Mutations in an antibody Fv against a streptococcal YceD family protein

Target, a YceD family protein from Streptococcus: MKLNIQEIRKQSEGLNFEQTLDLVDDLRARNQEILDVKDILAVGKVQYEDRMYFLDYQLSYTIVLASSRSMEPVELVESYPVTEVFMEGATNHLNQEIVDDDLVLPIENGALDLAESVSDNILL

Starting Fv, numbered sequentially along each chain: VH: EVQLVQSGAEVKKPGASVKVSCKASGYPRGMPIAHWVRQAPGQGLEWMGRIVIASGTTNYAQKFQGRVTMTRDTSISTAYMELSRLRSDDTAVYYCARNSLDYWGQGTLVTVSS VL: QSVLTQPPSVSEAPRQRVTISCSGSSSIIGGNEVHWYQQLPGKAPKLLIYYNNERPAGVSDRFSGSKSGTSASLAISGLQSEDEADYYCAAVSFSLKSAVFGGGTKLTVL

Here is the predicted structure of the unmutated complex.
Amino acid sequence: MKLNIQEIRKQSEGLNFEQTLDLVDDLRARNQEILDVKDILAVGKVQYEDRMYFLDYQLSYTIVLASSRSMEPVELVESYPVTEVFMEGATNHLNQEIVDDDLVLPIENGALDLAESVSDNILL
Amino acid sequence: EVQLVQSGAEVKKPGASVKVSCKASGYPRGMPIAHWVRQAPGQGLEWMGRIVIASGTTNYAQKFQGRVTMTRDTSISTAYMELSRLRSDDTAVYYCARNSLDYWGQGTLVTVSS
Amino acid sequence: QSVLTQPPSVSEAPRQRVTISCSGSSSIIGGNEVHWYQQLPGKAPKLLIYYNNERPAGVSDRFSGSKSGTSASLAISGLQSEDEADYYCAAVSFSLKSAVFGGGTKLTVL
Repeated sequence: MKLNIQEIRKQSEGLNFEQTLDLVDDLRARNQEILDVKDILAVGKVQYEDRMYFLDYQLSYTIVLASSRSMEPVELVESYPVTEVFMEGATNHLNQEIVDDDLVLPIENGALDLAESVSDNILL
Repeated sequence: EVQLVQSGAEVKKPGASVKVSCKASGYPRGMPIAHWVRQAPGQGLEWMGRIVIASGTTNYAQKFQGRVTMTRDTSISTAYMELSRLRSDDTAVYYCARNSLDYWGQGTLVTVSS
Repeated sequence: QSVLTQPPSVSEAPRQRVTISCSGSSSIIGGNEVHWYQQLPGKAPKLLIYYNNERPAGVSDRFSGSKSGTSASLAISGLQSEDEADYYCAAVSFSLKSAVFGGGTKLTVL
């Protein structure tokens, strides 16, 4: 799921989304202890301000993990807010003096990748 | 998890200034925006302003325009709020909170008395 | 003068249900998501409901939120003495680069 920055900029209070996602194959490839991730839901918005794109959403999912110390899988229900900031050209000269690029994420191909944001936050 | 840890309580005289700090730790992406909110004894929550941490851009509530200054030091993941020309009715607990007001600091009591 | 209006207090018997309202303009409530906070005595506000009706992990399903038109509501079912607190609604507006709070509602469980 990609969020187009031109569409975001058209909306004064931002672009709302409510997305169900299926990321099990990607997540399992990145963490072998993951057996399943169910009911992935991201509800929120992305807003534009002064060359920055602020992504804010509530992330909910059920994760099933293997345990090497137990023969039974562990099932956890998670729900928490996520906030991230993206900048097109994060090393752009206009913002290099006052912007710490460790605090912003790059934008690729004119869109924010919600699936990548969700995957990264689940794996944290 | 994100934790917001504020500086300790302060006692000030009318006419002085106070500077409260708010250090963010835990979550790798940190605190994109810091909001400052205060609460006088027995009163509700009052928004004072916000600062965008990456750029330092600020926006203040009209009531505090001219008396409040919000800054940050990105190298130590810390936001600051300074309130000048203190009056007795500035006695309050001062909170910092993250972008969507989802995580809050523990609060800093500022007492202004003659 | 709060932009968001809440009743100053509500009360109800244990195990009953109470609803706390939050009203505002169509631009503030209609255009923005509403959040709810619980503040226990002597504590910082704690996020209770996010994006009108989402519950963070660790928040009981006795708490629910809704939004319709220019009004938002927090409902608390199965009231317990531990629910005695102040409750605030809030909205963040990016177009105004600001946040607004309701005046707060004191809940008493009789």

All structures and binding outcomes here were computed, not measured.

Step 1. Light E33L (CDR-L1) and light Y50D (framework) together decreased predicted affinity. Glu33 had grazed target Asn16 and Lys45, while Tyr50 had rested against target Gln58 and Pro81. The variant could not be placed reliably. Losing the ring and bringing a carboxylate near target Asp56 may have hurt, though either mutation could be responsible.

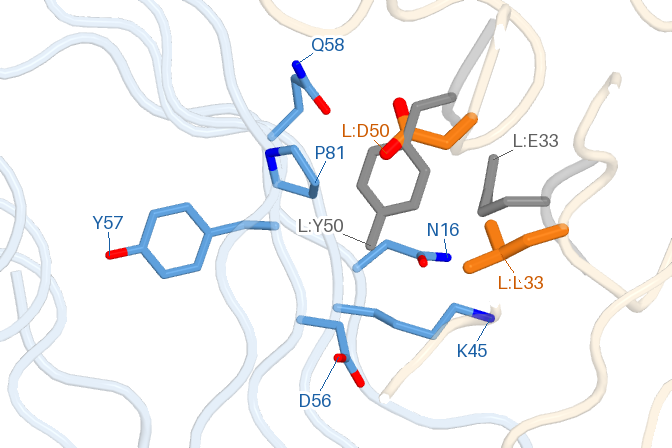
Light Y50D and E33L on the earlier pose near target Asn16, Lys45, Asp56, Gln58 and Pro81, with old side chains gray, new ones orange and target residues blue. These views use one predicted model apiece and draw its polar contacts as dashes; the text follows the consensus of the predictions, so the two can differ.

Step 2. Heavy P28D, in CDR-H1, was strongly disfavored by the calculation. Pro28 had only brushed target Leu124, and the aspartate variant had no dependable pose. So slight a contact does not explain the result; proline's rigid backbone may have helped shape the loop.

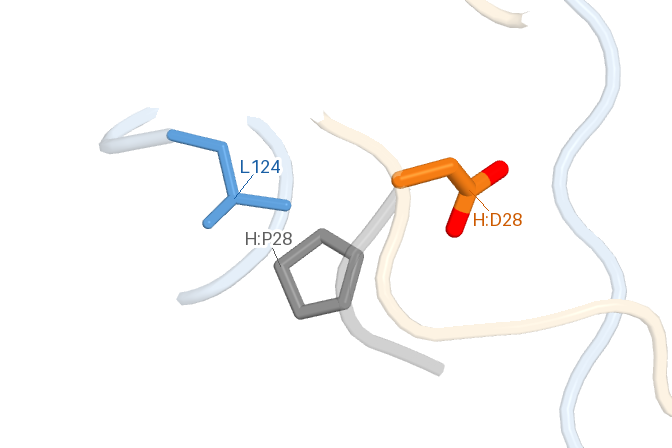
Heavy P28D on the earlier pose, beside target Leu124.

Step 3. With heavy A54N (CDR-H2) and light F94Y (CDR-L3), predicted affinity decreased sharply. Ala54 had lightly touched a hydrophobic patch including target Met52, Leu103 and Val104. Phe94 had packed against target Gln47, Glu49 and Phe54, its backbone hydrogen-bonding to target Glu13. No convincing pose emerged. Both mutations added polar groups, perhaps where burying them was costly.

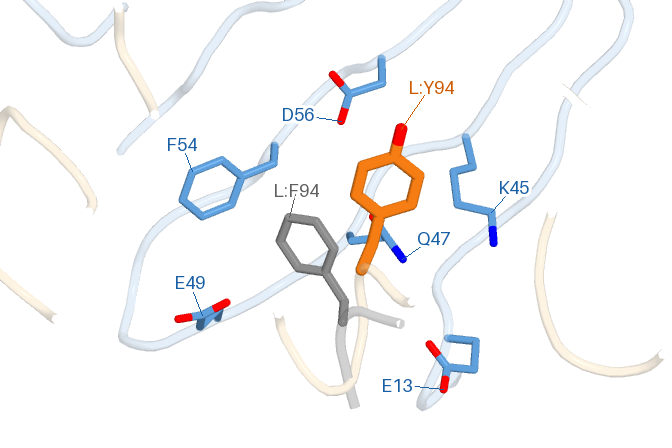
Light F94Y on the earlier pose, near target Gln47, Glu49 and Phe54.

Step 4. Light F94S alone was inferior by the score. The Fv adopted a different pose, in which Ser94 merely skimmed target Met87 and made none of the phenylalanine's contacts. This suggested that the ring helped anchor the original arrangement.

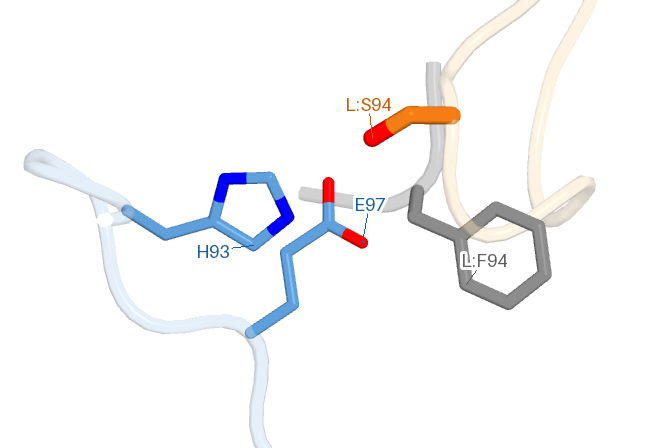
Light F94S near target His93 and Glu97, with the old binder laid onto the new pose.

Step 5. The pair light G31R (CDR-L1) and light K97A (CDR-L3) was expected to reduce affinity greatly. Gly31 had sat at the edge of target Glu13 and Lys45, while Lys97 had lain against target Glu49 and formed a salt bridge with target Asp50. The variant's placement was uncertain. Crowding by arginine or loss of the charge pair could each have contributed.

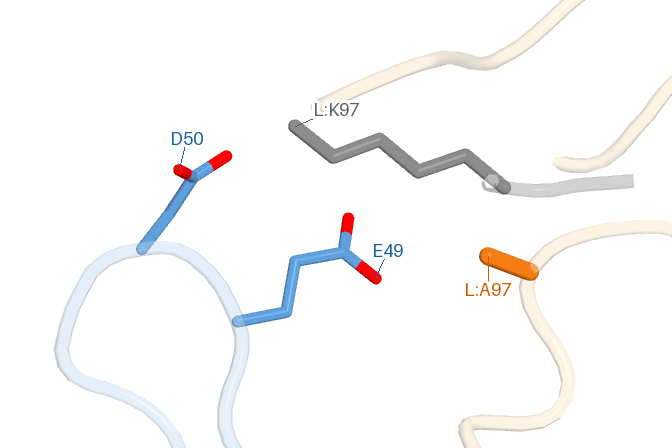
Light K97A on the earlier pose, beside target Glu49 and Asp50.

Step 6. Light Y51R (CDR-L2) combined with light F94P made the modelled interface deteriorate severely. Tyr51 had covered target Val43, Gly44 and Asp56 and hydrogen-bonded to the backbone of target Lys45 and Asp56. With this ring and Phe94 both gone, no reliable pose remained, plausibly because neither replacement could pack as well against the target's strands.

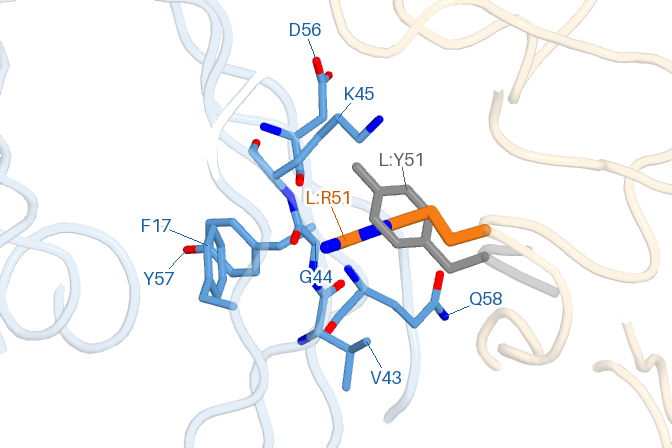
Light Y51R on the earlier pose, near target Val43, Gly44, Lys45 and Asp56.

Step 7. Heavy N99D and heavy Y103I, both in CDR-H3, were disfavored by the calculation. Asn99 had hydrogen-bonded to target Asp56 and Thr83, and Tyr103 had just reached target Pro81. The new pose was too uncertain to assign contacts. Replacing a hydrogen-bond donor with a negative charge beside Asp56 was a likely cost, but was not tested alone.

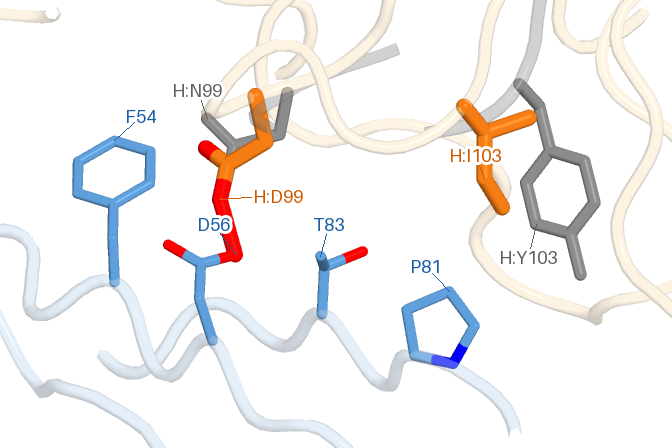
Heavy N99D and Y103I with target Phe54, Asp56, Pro81 and Thr83.

Step 8. Light E54L, in CDR-L2, increased predicted affinity and became the best design so far. Glu54 had packed against target Gln58; leucine kept that contact and added target Val43. A nonpolar side chain probably suited the valine better and removed a charge facing an acidic target. Light Tyr50 gained a hydrogen bond to target Asp56, while heavy Asn99 lost its own.

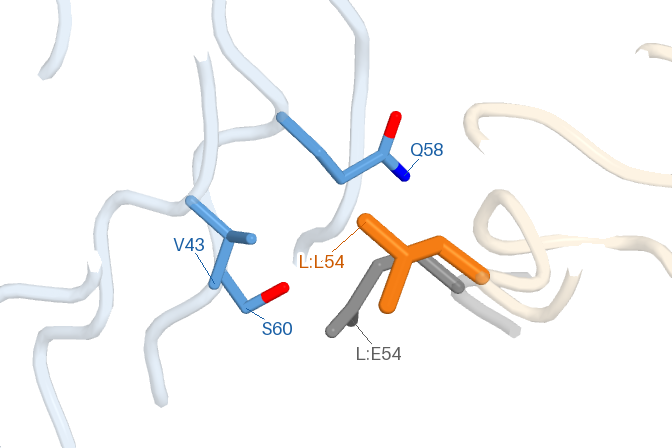
Light E54L with target Val43, Gln58 and Ser60.

Step 9. Adding light Y50H and light S95D (CDR-L3) gave a design far inferior by the score. Tyr50 had bonded to target Asp56 and packed against target Gln58 and Pro81; Ser95 had grazed target Glu13. The complex could not be modelled with confidence. Histidine may have been too short to replace tyrosine, and aspartate may have repelled Glu13.

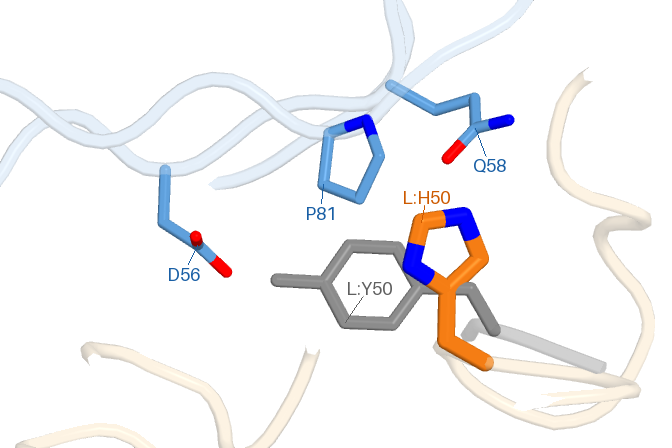
Light Y50H on the earlier pose, near target Asp56, Gln58 and Pro81.

Step 10. Predicted affinity decreased steeply with light G31N and light F94D. Gly31 had made only glancing contact with target Glu13, whereas Phe94 had nestled against target Gln47, Tyr48, Glu49 and Phe54. No pose was well supported. Aspartate would surrender that packing and put a like charge near Glu49, although the asparagine's share was unknown.

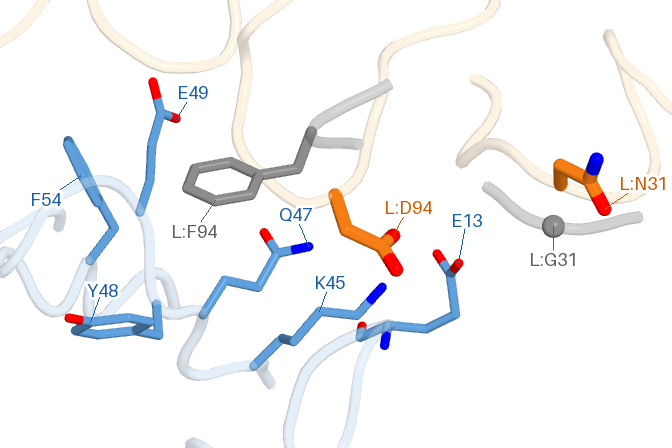
Light F94D and G31N on the earlier pose, near target Glu13, Gln47, Glu49 and Phe54.

Step 11. The modelled interface deteriorated with light L96F, in CDR-L3. Leu96 had made no lasting target contact. Phenylalanine reached target Asp56 and Thr83, but the pose shifted: heavy Pro28 left target Leu124, and heavy Arg29 lost its packing with target Glu84 and its salt bridge to target Asp120. The added bulk seemed to displace the Fv more than it filled a gap.

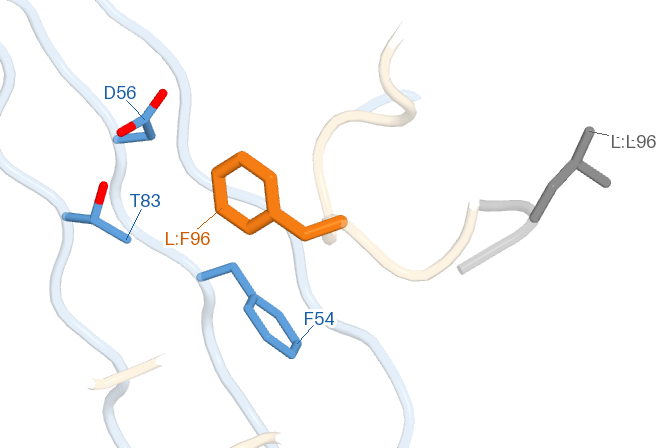
Light L96F near target Phe54, Asp56 and Thr83, with the old binder laid onto the new pose.

Step 12. Heavy G30S (CDR-H1) and heavy S55N (CDR-H2) left predicted affinity about unchanged and were not kept. Ser30 lost glycine's faint contacts with target Asp102 and Leu103. Asn55 brushed target Asp50 as well as Met52, which serine had already touched. Heavy Tyr27 gained packing with target Leu124, and heavy Arg29 lost its salt bridges to target Glu84 and Asp120, suggesting that those bridges were dispensable or offset.

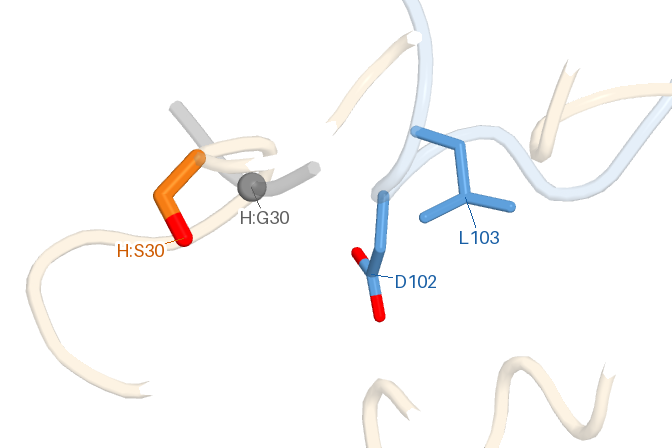
Heavy G30S with target Asp102 and Leu103.

Step 13. Light F94P, this time alone, was expected to reduce affinity drastically. Phe94's packing around target Gln47, Glu49 and Phe54 gave way to no trustworthy pose. Proline lacks the aromatic ring and the backbone NH, and may also have bent CDR-L3. This mutation could by itself have accounted for step 6, leaving the effect of Y51R unresolved.

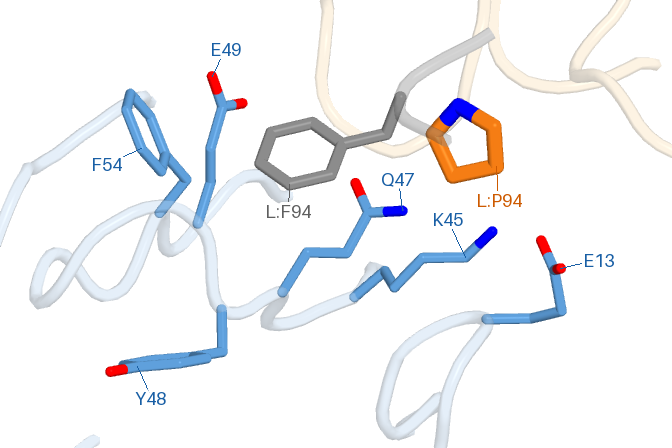
Light F94P on the earlier pose, near target Glu13, Gln47, Glu49 and Phe54.

Step 14. Heavy S100D and heavy D102L, in CDR-H3, decreased predicted affinity. Ser100's hydrogen bond to target Asp56 became a close approach of like charges, and Leu102 did not keep aspartate's contact with target Pro81. Light Ser93 and Phe94 gained hydrogen bonds to target Glu13, but heavy Pro28 and Arg29 lost contacts. As in step 7, repulsion from Asp56 was a plausible cause.

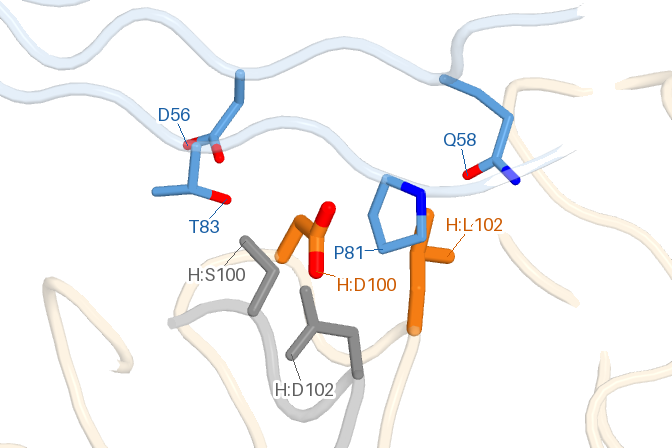
Heavy S100D and D102L with target Asp56, Gln58, Pro81 and Thr83.

Step 15. The calculation strongly disfavored heavy I53G (CDR-H2) with light P56Q (CDR-L2). Ile53 had only skirted target Leu103, and Pro56 target Gln58 and Ser79. The variant found no reliable pose. These marginal contacts did not explain the loss; either mutation may have loosened its loop.

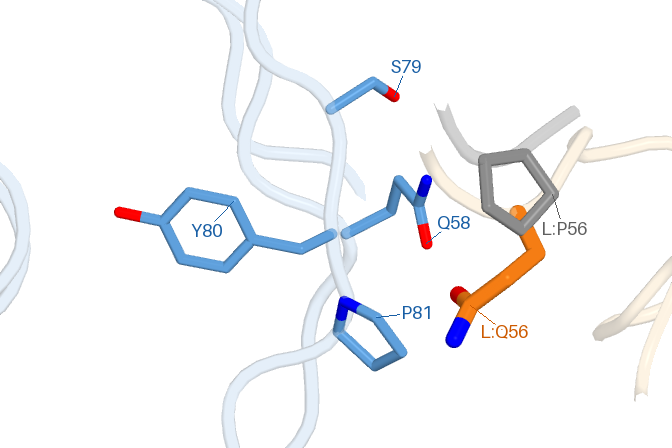
Light P56Q on the earlier pose, near target Gln58, Ser79, Tyr80 and Pro81.

Step 16. With light N32I (CDR-L1) and light A57K (CDR-L2), the modelled interface improved, and both joined light E54L in the best design so far. Asn32 had lacked a stable contact, whereas isoleucine packed against target Glu13. Lys57 kept alanine's backbone hydrogen bond to target Ser79 and turned simple packing with target Glu78 into a salt bridge. Light Glu33 and Ser93 also gained hydrogen bonds, to target Asn16 and Glu13 respectively. The added packing, the charge pair or both may have helped.

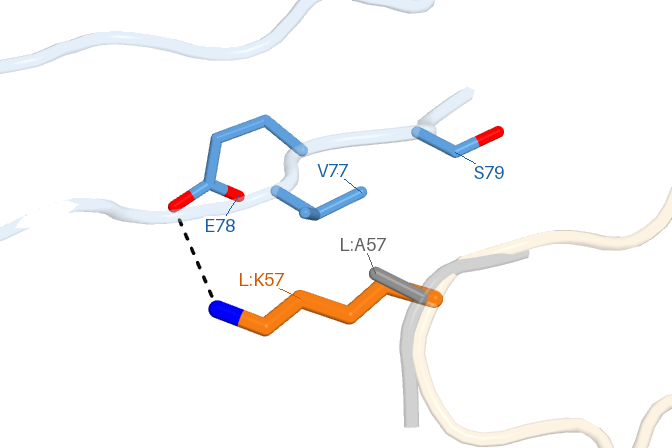
Light A57K with target Val77, Glu78 and Ser79.

Step 17. Heavy V52L and heavy A54I, in CDR-H2, were superior by the score and were kept. Leu52 retained valine's contacts with target Met52 and Phe54 and added target Glu49. Where alanine had hardly reached, Ile54 packed against target Met52, Val85, Leu103 and Val104. Heavy Ser55 and Thr57 gained hydrogen bonds to target Asp50, though heavy Pro32 and Arg98 lost contact with target Thr83. The larger nonpolar pair probably filled the hydrophobic patch better, consistent with the polar Asn54 having been a poor fit in step 3.

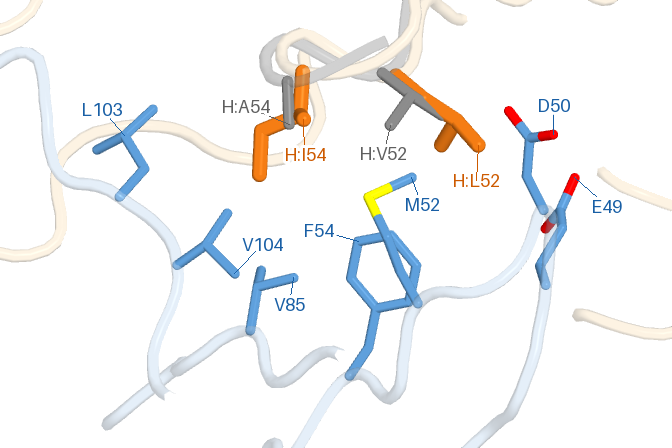
Heavy A54I and V52L with target Glu49, Met52, Phe54, Val85, Leu103 and Val104.

The best design overall carried light N32I, E54L and A57K with heavy V52L and A54I. It was far superior to the start by the score, and its interface was predicted with confidence.

Final sequence: VH: EVQLVQSGAEVKKPGASVKVSCKASGYPRGMPIAHWVRQAPGQGLEWMGRILIISGTTNYAQKFQGRVTMTRDTSISTAYMELSRLRSDDTAVYYCARNSLDYWGQGTLVTVSS VL: QSVLTQPPSVSEAPRQRVTISCSGSSSIIGGIEVHWYQQLPGKAPKLLIYYNNLRPKGVSDRFSGSKSGTSASLAISGLQSEDEADYYCAAVSFSLKSAVFGGGTKLTVL

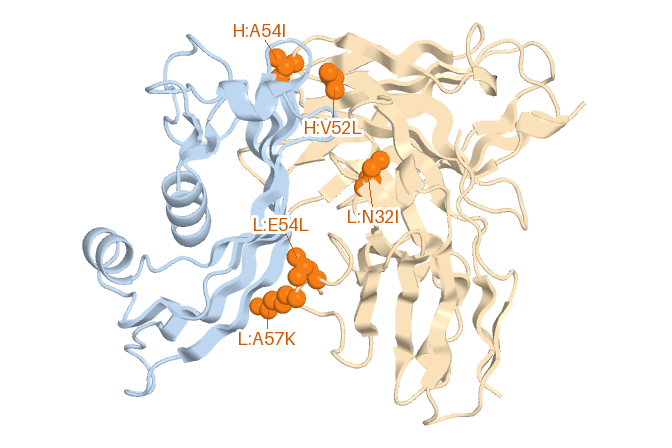
The final complex, with the target pale blue, the binder pale orange and side chains that differ from the start as orange spheres.

For this target, the predictions favored nonpolar packing bordered by polar partners for its acidic residues. The patch at target Met52, Phe54, Val85, Leu103 and Val104 suited sizeable aliphatic side chains at heavy 52 and 54, and target Val43 suited leucine at light 54. Every design replacing light Phe94, which covered target Gln47, Glu49 and Phe54, was disfavored. Light Tyr50 and Tyr51 offered both ring packing and hydrogen bonds to target Asp56, though neither was mutated alone.

Around these, the favored design paired light Lys57 with target Glu78, heavy Arg50 with target Glu49 and heavy Arg29 with target Glu84. Serine and threonine hydroxyls met target Glu13 and Asp50, and the CDR-L2 backbone bonded to target Ser79. The predictions argued against extra bulk at light 96, replacing heavy Pro28 with aspartate, and, less directly, adding carboxylates near target Asp56, Glu49 or Glu13, although heavy Asp102 remained close to target Asp56 in the final model.